# Substitutions in a minibinder against a cyanobacterial AIG2-like protein

The target was a gamma-glutamylcyclotransferase AIG2-like domain-containing protein from Cyanophyceae, possibly represented by a single domain.

Target sequence: MYRKLFSLPESGDKCHVFVYGTLKPEESNFEQYCANEIIAMQPAIAYGELFVLPMGYPAIVIDGGVQSAVYGYLFTFASDDILEALDELEEYQCDRAASENLYNRQQIEVFDYDKQTLGLAWIYCMDSTQVINLGGISQPSGIWTKD

Starting minibinder, 77 residues: PTEEAYRRAERLFAEHPEMGRKADELADRYMRTGDMIAMSSELRKFAREDLGSTQELISKYEVAFYIKVQLRKREAQ

The two are predicted to dock like this:
């Protein structure tokens, strides 16, 4: 029987993350978490509803029924090793209930500015109950920046 | 914030005095540093790790903390 040359799922498979908040270039977490780790980045759009939280950080709701353009960046990393650090920053743990996390991550389709798919990327999002509990305010522009 | 929001925040911290004391400490540090993201993160860590709070309760603490900071900012005018 012919061995698939192969390969195990490649542990070095690229990892794509859509960022729309503090991880964006020129935002507070970019230098520490992303600047030395990304191998590519481009402007991108994800669809959902963007909120600003009074404490000064944003959240996207994916499953809340509103599908508006949220503007950010698609980052490419060499592997999914980056997710350990990003999960810690976003206070996500896969082994507890989603309601106990600050953010949860999921795969979502992302698009370029011509609305062509760029494929799937990880996104850190909140459910609408959590956004309500944090006093979130809708940001219809779909753009978040610090001040 | 509304007067009702201030009353809710005050009541929440009165019901949870350890959290209230920590929120006062962090609000004082915010007034020196201006770093709300860092102070919010420390508040969430304390509530989860030291007090064992649920995320729902932690979210209420965060809103109340923001309100406490707004009061301090107003009083510093």
């Amino acid at each position: 029987m012919y061995r698939k040359l192969f390969s195990l799922p490649e542990s070095g498979d690229k990892c794509h993350v859509f960022v729309y908040g503090t991880l964006k270039p020129e935002e507070s977490n970019f230098e520490q978490y992303c600047a030395n780790e990304i191998i590519a980045m481009q402007p991108a759009i994800a669809y959902g509803e963007l909120f600003v939280l009074p404490m000064g950080y944003p959240a996207i709701v994916i499953d809340g029924g509103v599908q508006s353009a949220v503007y950010g960046y698609l980052f490419t990393f060499a592997s999914d090793d980056i997710l350990e650090a990003l999960d810690e920053l976003e206070e996500y743990q896969c082994d507890r209930a989603a309601s106990e996390n600050l953010y949860n991550r999921q795969q979502i389709e992302v698009f370029d500015y011509d609305k062509q798919t760029l494929g799937l990327a990880w996104i850190y999002c909140m459910d609408s109950t959590q956004v309500i509990n944090l006093g979130g305010i809708s940001q219809p522009s779909g753009i978040w920046t610090k001040d | 914030p509304t007067e009702e929001a201030y009353r809710r925040a005050e009541r929440l911290f009165a019901e949870h005095p350890e959290m209230g004391r920590k929120a006062d400490e962090l609000a004082d540090r915010y007034m020196r540093t201006g770093d709300m993201i860092a102070m919010s993160s420390e508040l969430r860590k304390f509530a989860r790790e030291d007090l064992g709070s649920t995320q729902e309760l932690i979210s209420k603490y965060e809103v109340a903390f923001y309100i406490k900071v707004q009061l301090r900012k107003r009083e510093a005018q």

The site on the target combined a largely hydrophobic patch (P54, M55, Y57, L134), a charged region (E91, R96, E100) and the polar residues Q130 and N133. The binder faced it with helices 3 and 4. All structures and effects on binding described here were computed, and none was measured experimentally.

Each trial modified the best design so far and was compared with it. All substitutions were in the binder.

## Trial 1: S40A, S41T, S53A

In helix 3, S40 grazed target M55 and S41 grazed target E91; loop residue S53 had no steady contact. The variant gave a large predicted gain and was carried forward. Contacts at these positions were essentially unchanged and did not explain the result. Alanine at 40 may have stabilized the helix, but no substitution was tested alone.

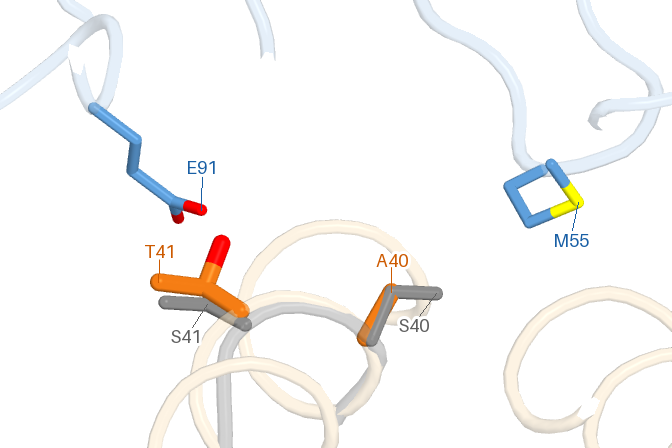
S40A and S41T beside target M55 and E91, with old side chains gray, new ones orange and target residues blue. These views use one predicted model apiece and draw its polar contacts as dashes; a bond that most other predictions lack is treated as absent in the text.

## Trial 2: R48W

R48, in helix 3, hydrogen-bonded to the backbone of target E100 while lying near the like-charged target R96. Predicted affinity was far lower with tryptophan, and R48 was kept. The variant could not be placed reliably on the target. Arginine's reach and hydrogen bonding probably outweighed any repulsion from R96.

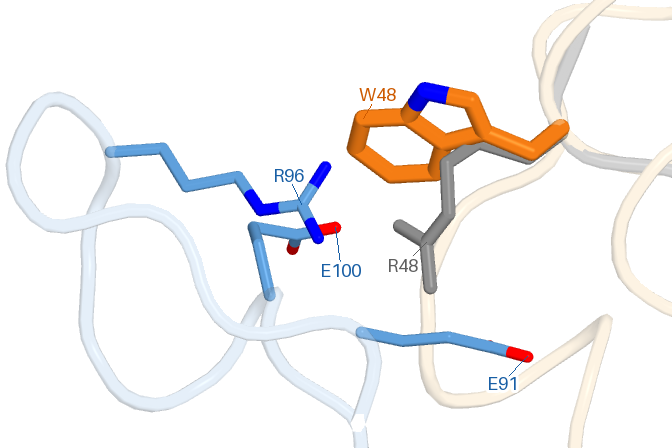
R48W overlaid on the earlier pose, near target E91, R96 and E100.

## Trial 3: R44Q, R48M, E56G

R44, in helix 3, formed a salt bridge with target E91, hydrogen-bonded to Y57 and lay against L102. Binder R48 bonded to the target E100 backbone, and E56 in helix 4 brushed target N133. The variant greatly underperformed in silico and was discarded. Its binding mode was uncertain, plausibly because two positive charges facing an acidic surface were gone.

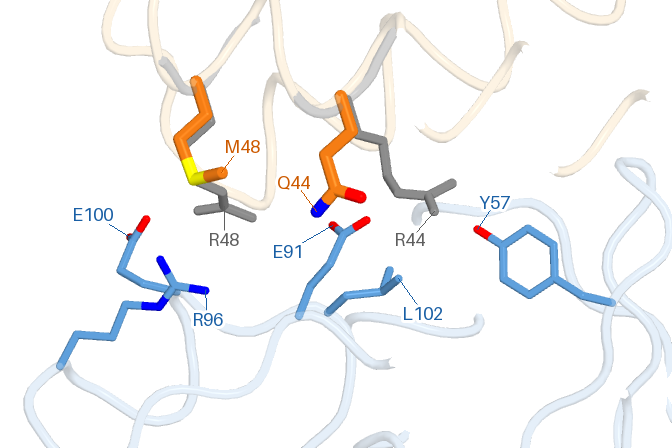
R44Q and R48M overlaid on the earlier pose, near target Y57, E91 and E100.

## Trial 4: E62L

E62, in helix 4, sat among target M55, Y57 and L134 and hydrogen-bonded to Y57. Leucine caused a large predicted loss and was not adopted. No dependable complex emerged. Despite its hydrophobic surroundings, this position may need a hydrogen-bond acceptor for the tyrosine.

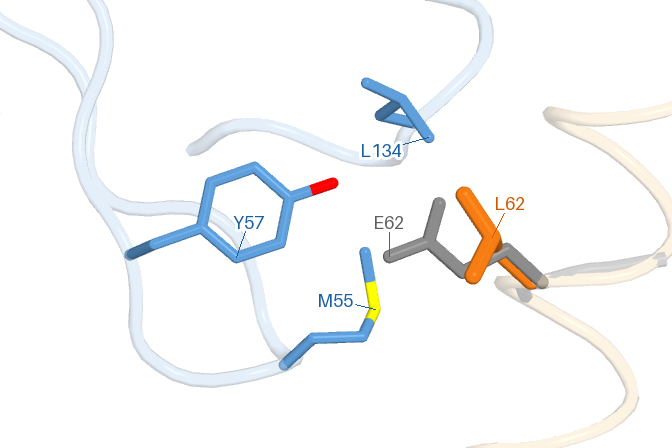
E62L overlaid on the earlier pose, among target M55, Y57 and L134.

## Trial 5: R48L

Leucine replaced R48, the hydrogen-bond donor to the target E100 backbone. Predicted affinity fell sharply, so arginine stayed. The variant had no well-defined placement. As a smaller hydrophobic residue fared like tryptophan, bulk alone seemed an unlikely explanation.

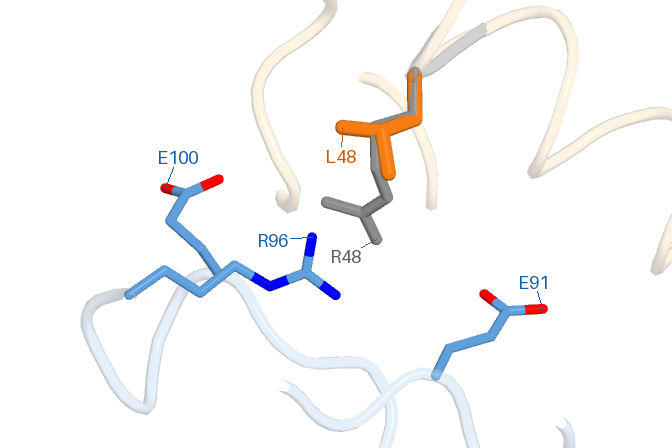
R48L overlaid on the earlier pose, near target E91, R96 and E100.

## Trial 6: T54E, Q55L, V63I

Loop residue T54 lightly touched target E100. In helix 4, Q55 lay against target E100 and N101, its backbone hydrogen-bonding to E100, and V63 contacted target L134. The set was rejected after a large predicted loss. The modelled complex was unreliable; repulsion between binder E54 and target E100, or removal of the Q55 amide, may have contributed.

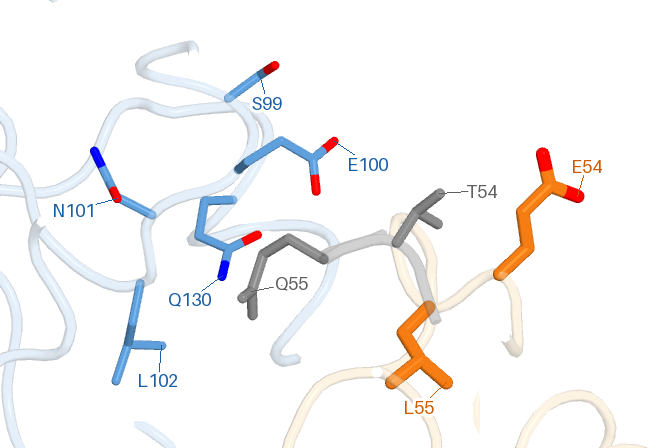
Q55L and T54E overlaid on the earlier pose, near target E100, N101 and Q130.

## Trial 7: Q55Y, S59G, E62Y

Along helix 4, Q55 contacted target E100 and N101, S59 hydrogen-bonded to target Q130, and E62 to target Y57. The variant underperformed by a wide margin in silico and was dropped. Its position remained unresolved. The tyrosines could have crowded the interface, and glycine could have loosened the helix.

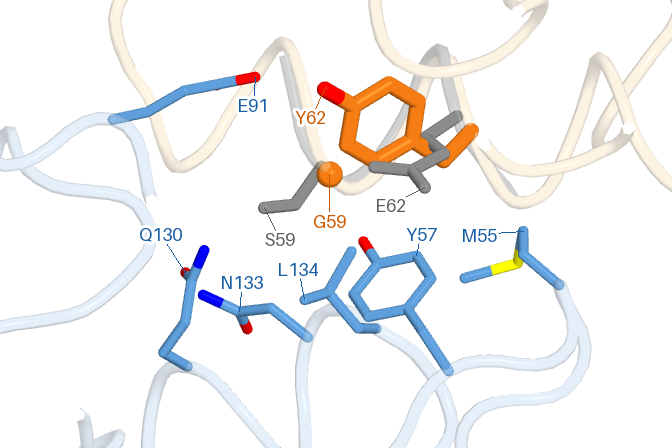
E62Y and S59G overlaid on the earlier pose, near target Y57, Q130 and L134.

## Trial 8: R44Q, R48P

R44 engaged target Y57, E91 and L102, while R48 reached the target E100 backbone. Predicted affinity was much lower, and both arginines were retained. No trustworthy pose was found. Besides removing both charges, the pair introduced a proline likely to distort helix 3.

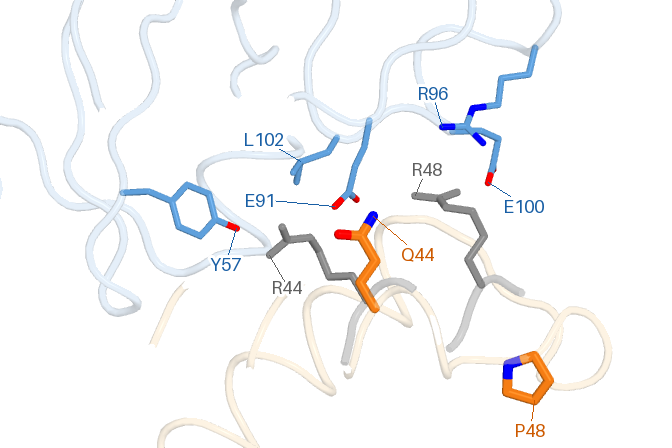
R44Q and R48P overlaid on the earlier pose, near target Y57, E91 and E100.

## Trial 9: K45R, E49R

Neither K45 nor E49, both in helix 3, touched the target consistently. The variant outperformed the best design so far in silico and replaced it. R45 formed a salt bridge with target E91 and a hydrogen bond to the E88 backbone, whereas R49 had no steady partner. Elsewhere, binder A40 settled against target M55 and R48 gained a salt bridge with target E100, while R44 lost its packing against E91 but kept the salt bridge. Arginine's reach and the added positive charge probably suited this acidic surface.

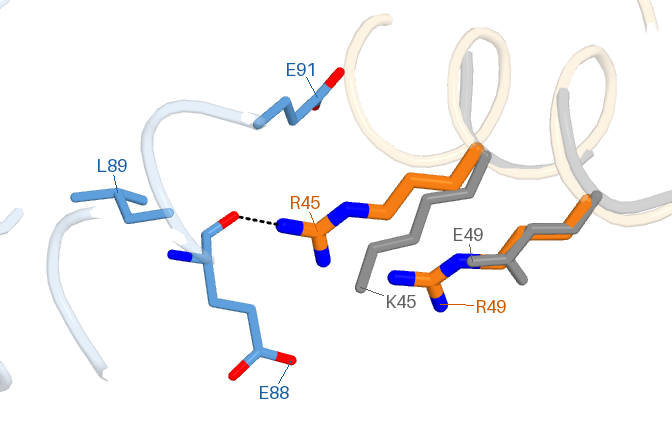
K45R and E49R beside target E88, L89 and E91.

## Trial 10: A40L, Q55P, S59R

A40 rested on target M55, Q55 on target E100 and N101, and S59 on target L134 while bonding to Q130. A large predicted loss ruled out the combination. New contacts could not be assigned. Larger side chains at 40 and 59 may not have fitted, and proline at 55 cannot donate a backbone hydrogen bond.

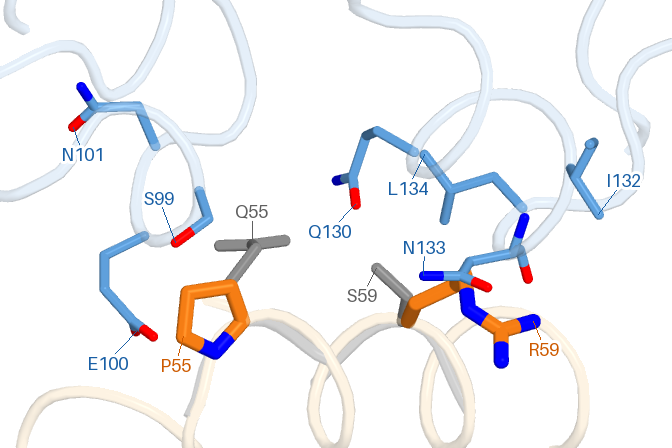
S59R and Q55P overlaid on the earlier pose, near target E100, Q130 and L134.

## Trial 11: A40I, E62Q, Y66N

All three original residues touched target M55; E62 also bonded to target Y57, and Y66 in helix 4 covered target P54. Predicted affinity dropped steeply, and the variant was set aside. It lacked a credible binding mode, perhaps because packing around M55 was disturbed from several sides.

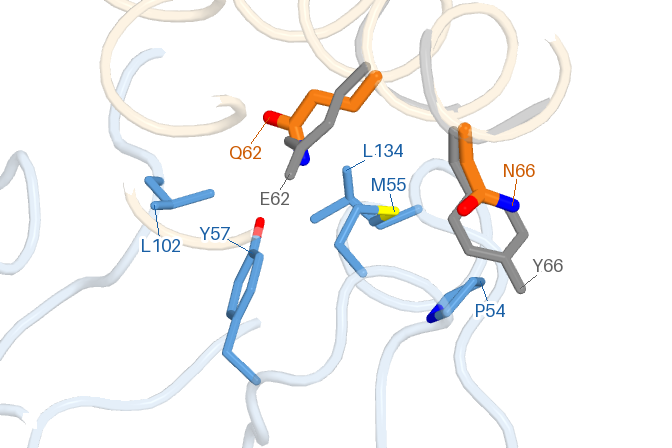
E62Q and Y66N overlaid on the earlier pose, near target P54, M55 and Y57.

## Trial 12: Q55E, E62L

Q55 adjoined target E100 and N101, and E62 hydrogen-bonded to target Y57. The pair markedly underperformed in silico and was not kept. Its placement was uncertain. Binder E55 may have repelled target E100, but E62L alone had already produced a large predicted loss.

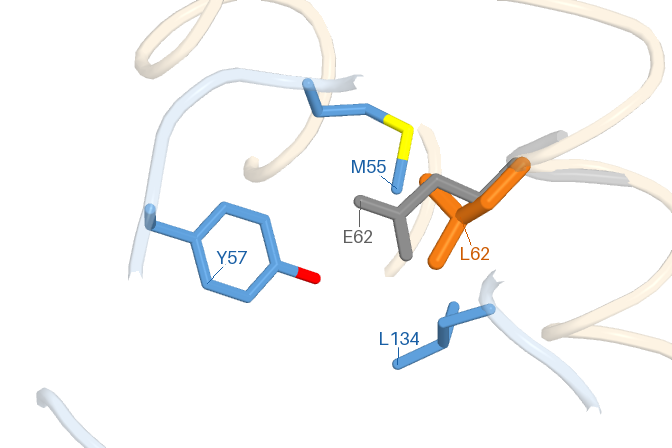
E62L overlaid on the earlier pose, beside target M55, Y57 and L134.

## Trial 13: R44E, Q55L, Y66D

R44 paired with target E91, Q55 met target E100 and N101, and Y66 lay over target P54 and M55. The result was a large predicted loss, and nothing was carried forward. No reliable interface was modelled. Charge reversal opposite E91 and a carboxylate on the hydrophobic patch were both plausible causes.

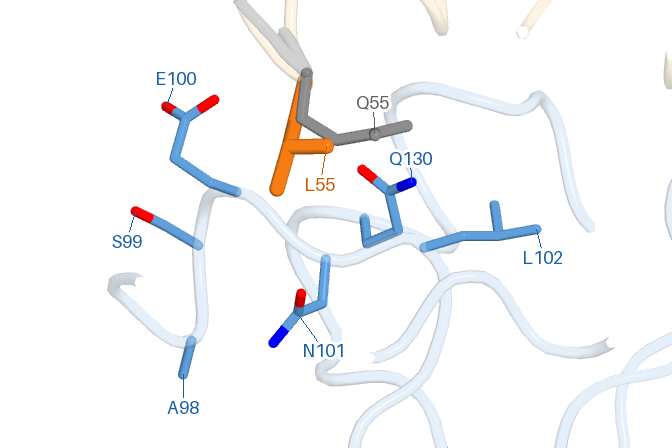
Q55L overlaid on the earlier pose, near target E100, N101 and Q130.

## Trial 14: R29K

R29 lay in helix 2, without steady target contact. Predicted affinity was higher with lysine, which was carried forward. K29 likewise had no steady partner, so the contacts offered no explanation.

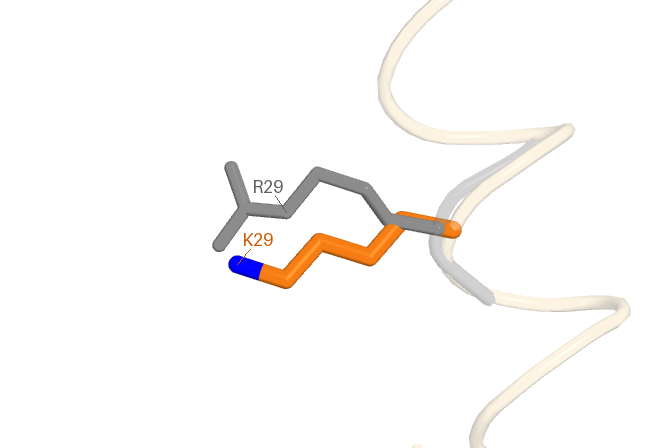
R29K, with no target residue close enough to be drawn.

## Trial 15: R48Y, T54Y

R48 lay against target R96 and bonded to the E100 backbone; binder T54 only skimmed E100. The two tyrosines gave far lower predicted affinity and were discarded. The pose was unresolved, but removal of R48 may have sufficed, as in trials 2 and 5.

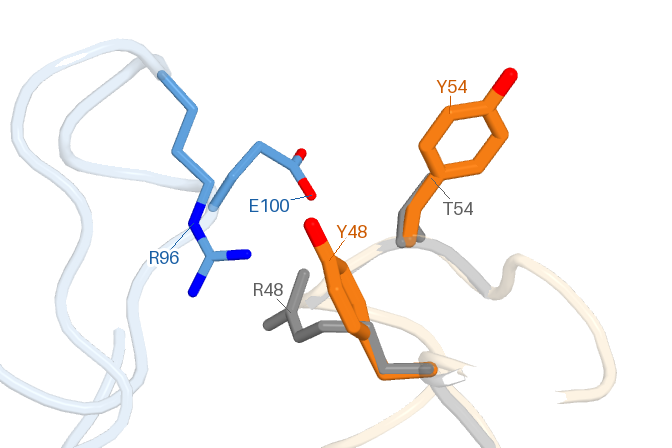
R48Y and T54Y overlaid on the earlier pose, near target R96 and E100.

## Trial 16: A5E, L57E, S59V

Binder A5 (helix 1) and L57 (helix 4) had no steady target contacts, while S59 hydrogen-bonded to target Q130 and touched L134. A predicted gain made this variant the best design so far. V59 nestled against target Q130, N133 and L134, and binder Q55 now hydrogen-bonded to Q130. Neither new glutamate engaged the target steadily. Fuller packing by valine was a plausible reason, although its effect was not isolated.

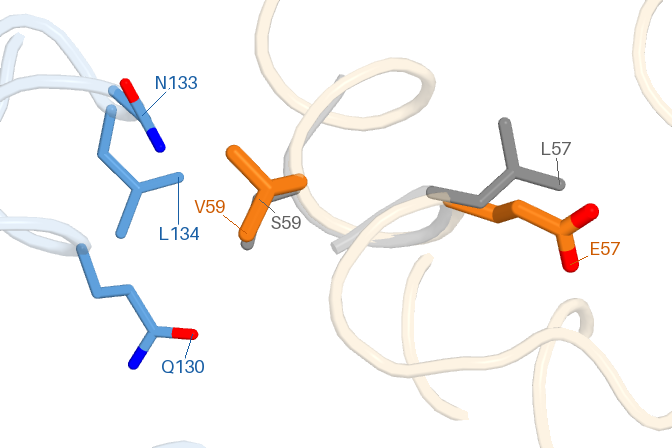
S59V and L57E with target Q130, N133 and L134.

## Trial 17: Q55Y

Q55 now bonded to target Q130 in addition to contacting E100 and N101. Tyrosine brought a large predicted loss, so glutamine remained. The variant could not be positioned with confidence. A rigid ring probably could not reproduce the fit of the slimmer, flexible amide side chain.

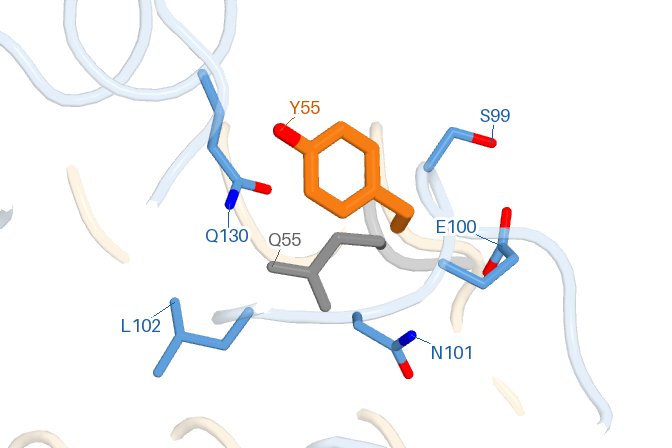
Q55Y overlaid on the earlier pose, near target E100, N101 and Q130.

## Trial 18: I37T, E62I, Y66H

I37, in helix 3, rested against target G56 and Y57; E62 bonded to that tyrosine, and Y66 covered target P54 and M55. The variant underperformed heavily in silico and was rejected. No clear binding mode emerged. Loss of the acceptor at 62 and reduced hydrophobic packing at 37 and 66 could each have mattered.

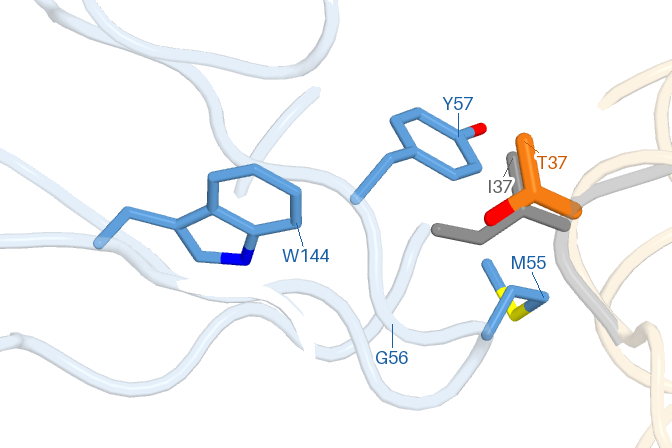
I37T overlaid on the earlier pose, near target M55, G56, Y57 and W144.

## Trial 19: R48W

In this background, R48 formed a salt bridge with target E100, bonded to its backbone and lay against target R96. Predicted affinity was again far lower with tryptophan, and arginine was retained. W48 made only glancing contact with target Q93 and R96. Binder R45 lost its salt bridge with target E91 and its hydrogen bond to the L89 backbone, and V59 lost its packing against target Q130. R48 thus appeared to help seat the wider interface.

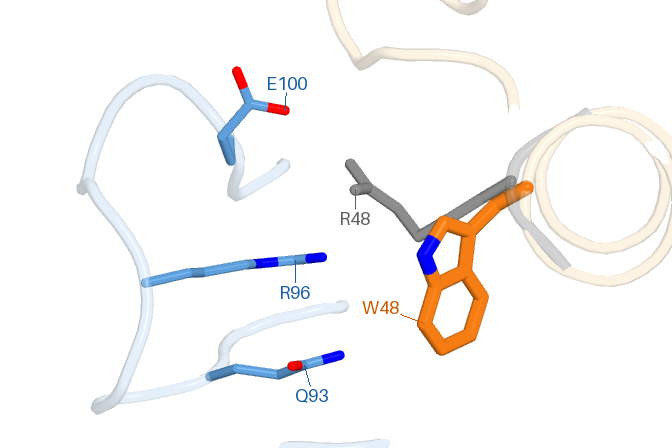
R48W beside target Q93, R96 and E100.

## Final design and interface preferences

The best design overall came from trial 16 and far outperformed the starting design in silico. It carried A5E, R29K, S40A, S41T, K45R, E49R, S53A, L57E and S59V, and its interface was predicted with confidence.

Final sequence: PTEEEYRRAERLFAEHPEMGRKADELADKYMRTGDMIAMATELRRFARRDLGATQEEIVKYEVAFYIKVQLRKREAQ

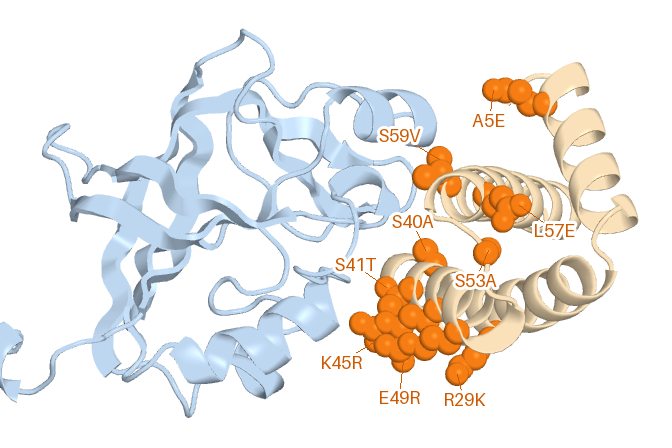
The final complex, with the target pale blue, the binder pale orange and side chains that differ from the start as orange spheres.

The predictions favored arginines along helix 3, facing the target's acidic residues. In the final model, binder R44 and R45 paired with target E91, R48 with target E100, and R49 with target E88. Evidence was strongest for R48, where either tryptophan or leucine alone caused a large predicted loss; R44 was replaced only in combinations.

On helix 4, they favored glutamine at 55, between target E100, N101 and Q130, and glutamate at 62, bonded to target Y57. Nonpolar and aromatic side chains completed the interface: binder M36, A40 and Y66 around target M55, I37 against target G56 and Y57, and V59 and V63 against target L134. None of these packing positions was tested alone.

The predictions disfavored hydrophobic replacements for R48 or E62 and tyrosine at 55. With less certainty, because the substitutions came in groups, they also argued against removing the positive charge at 44, placing bulky residues at 40 or 59, shrinking Y66 to a polar residue, and introducing proline or glycine into the contacting helices.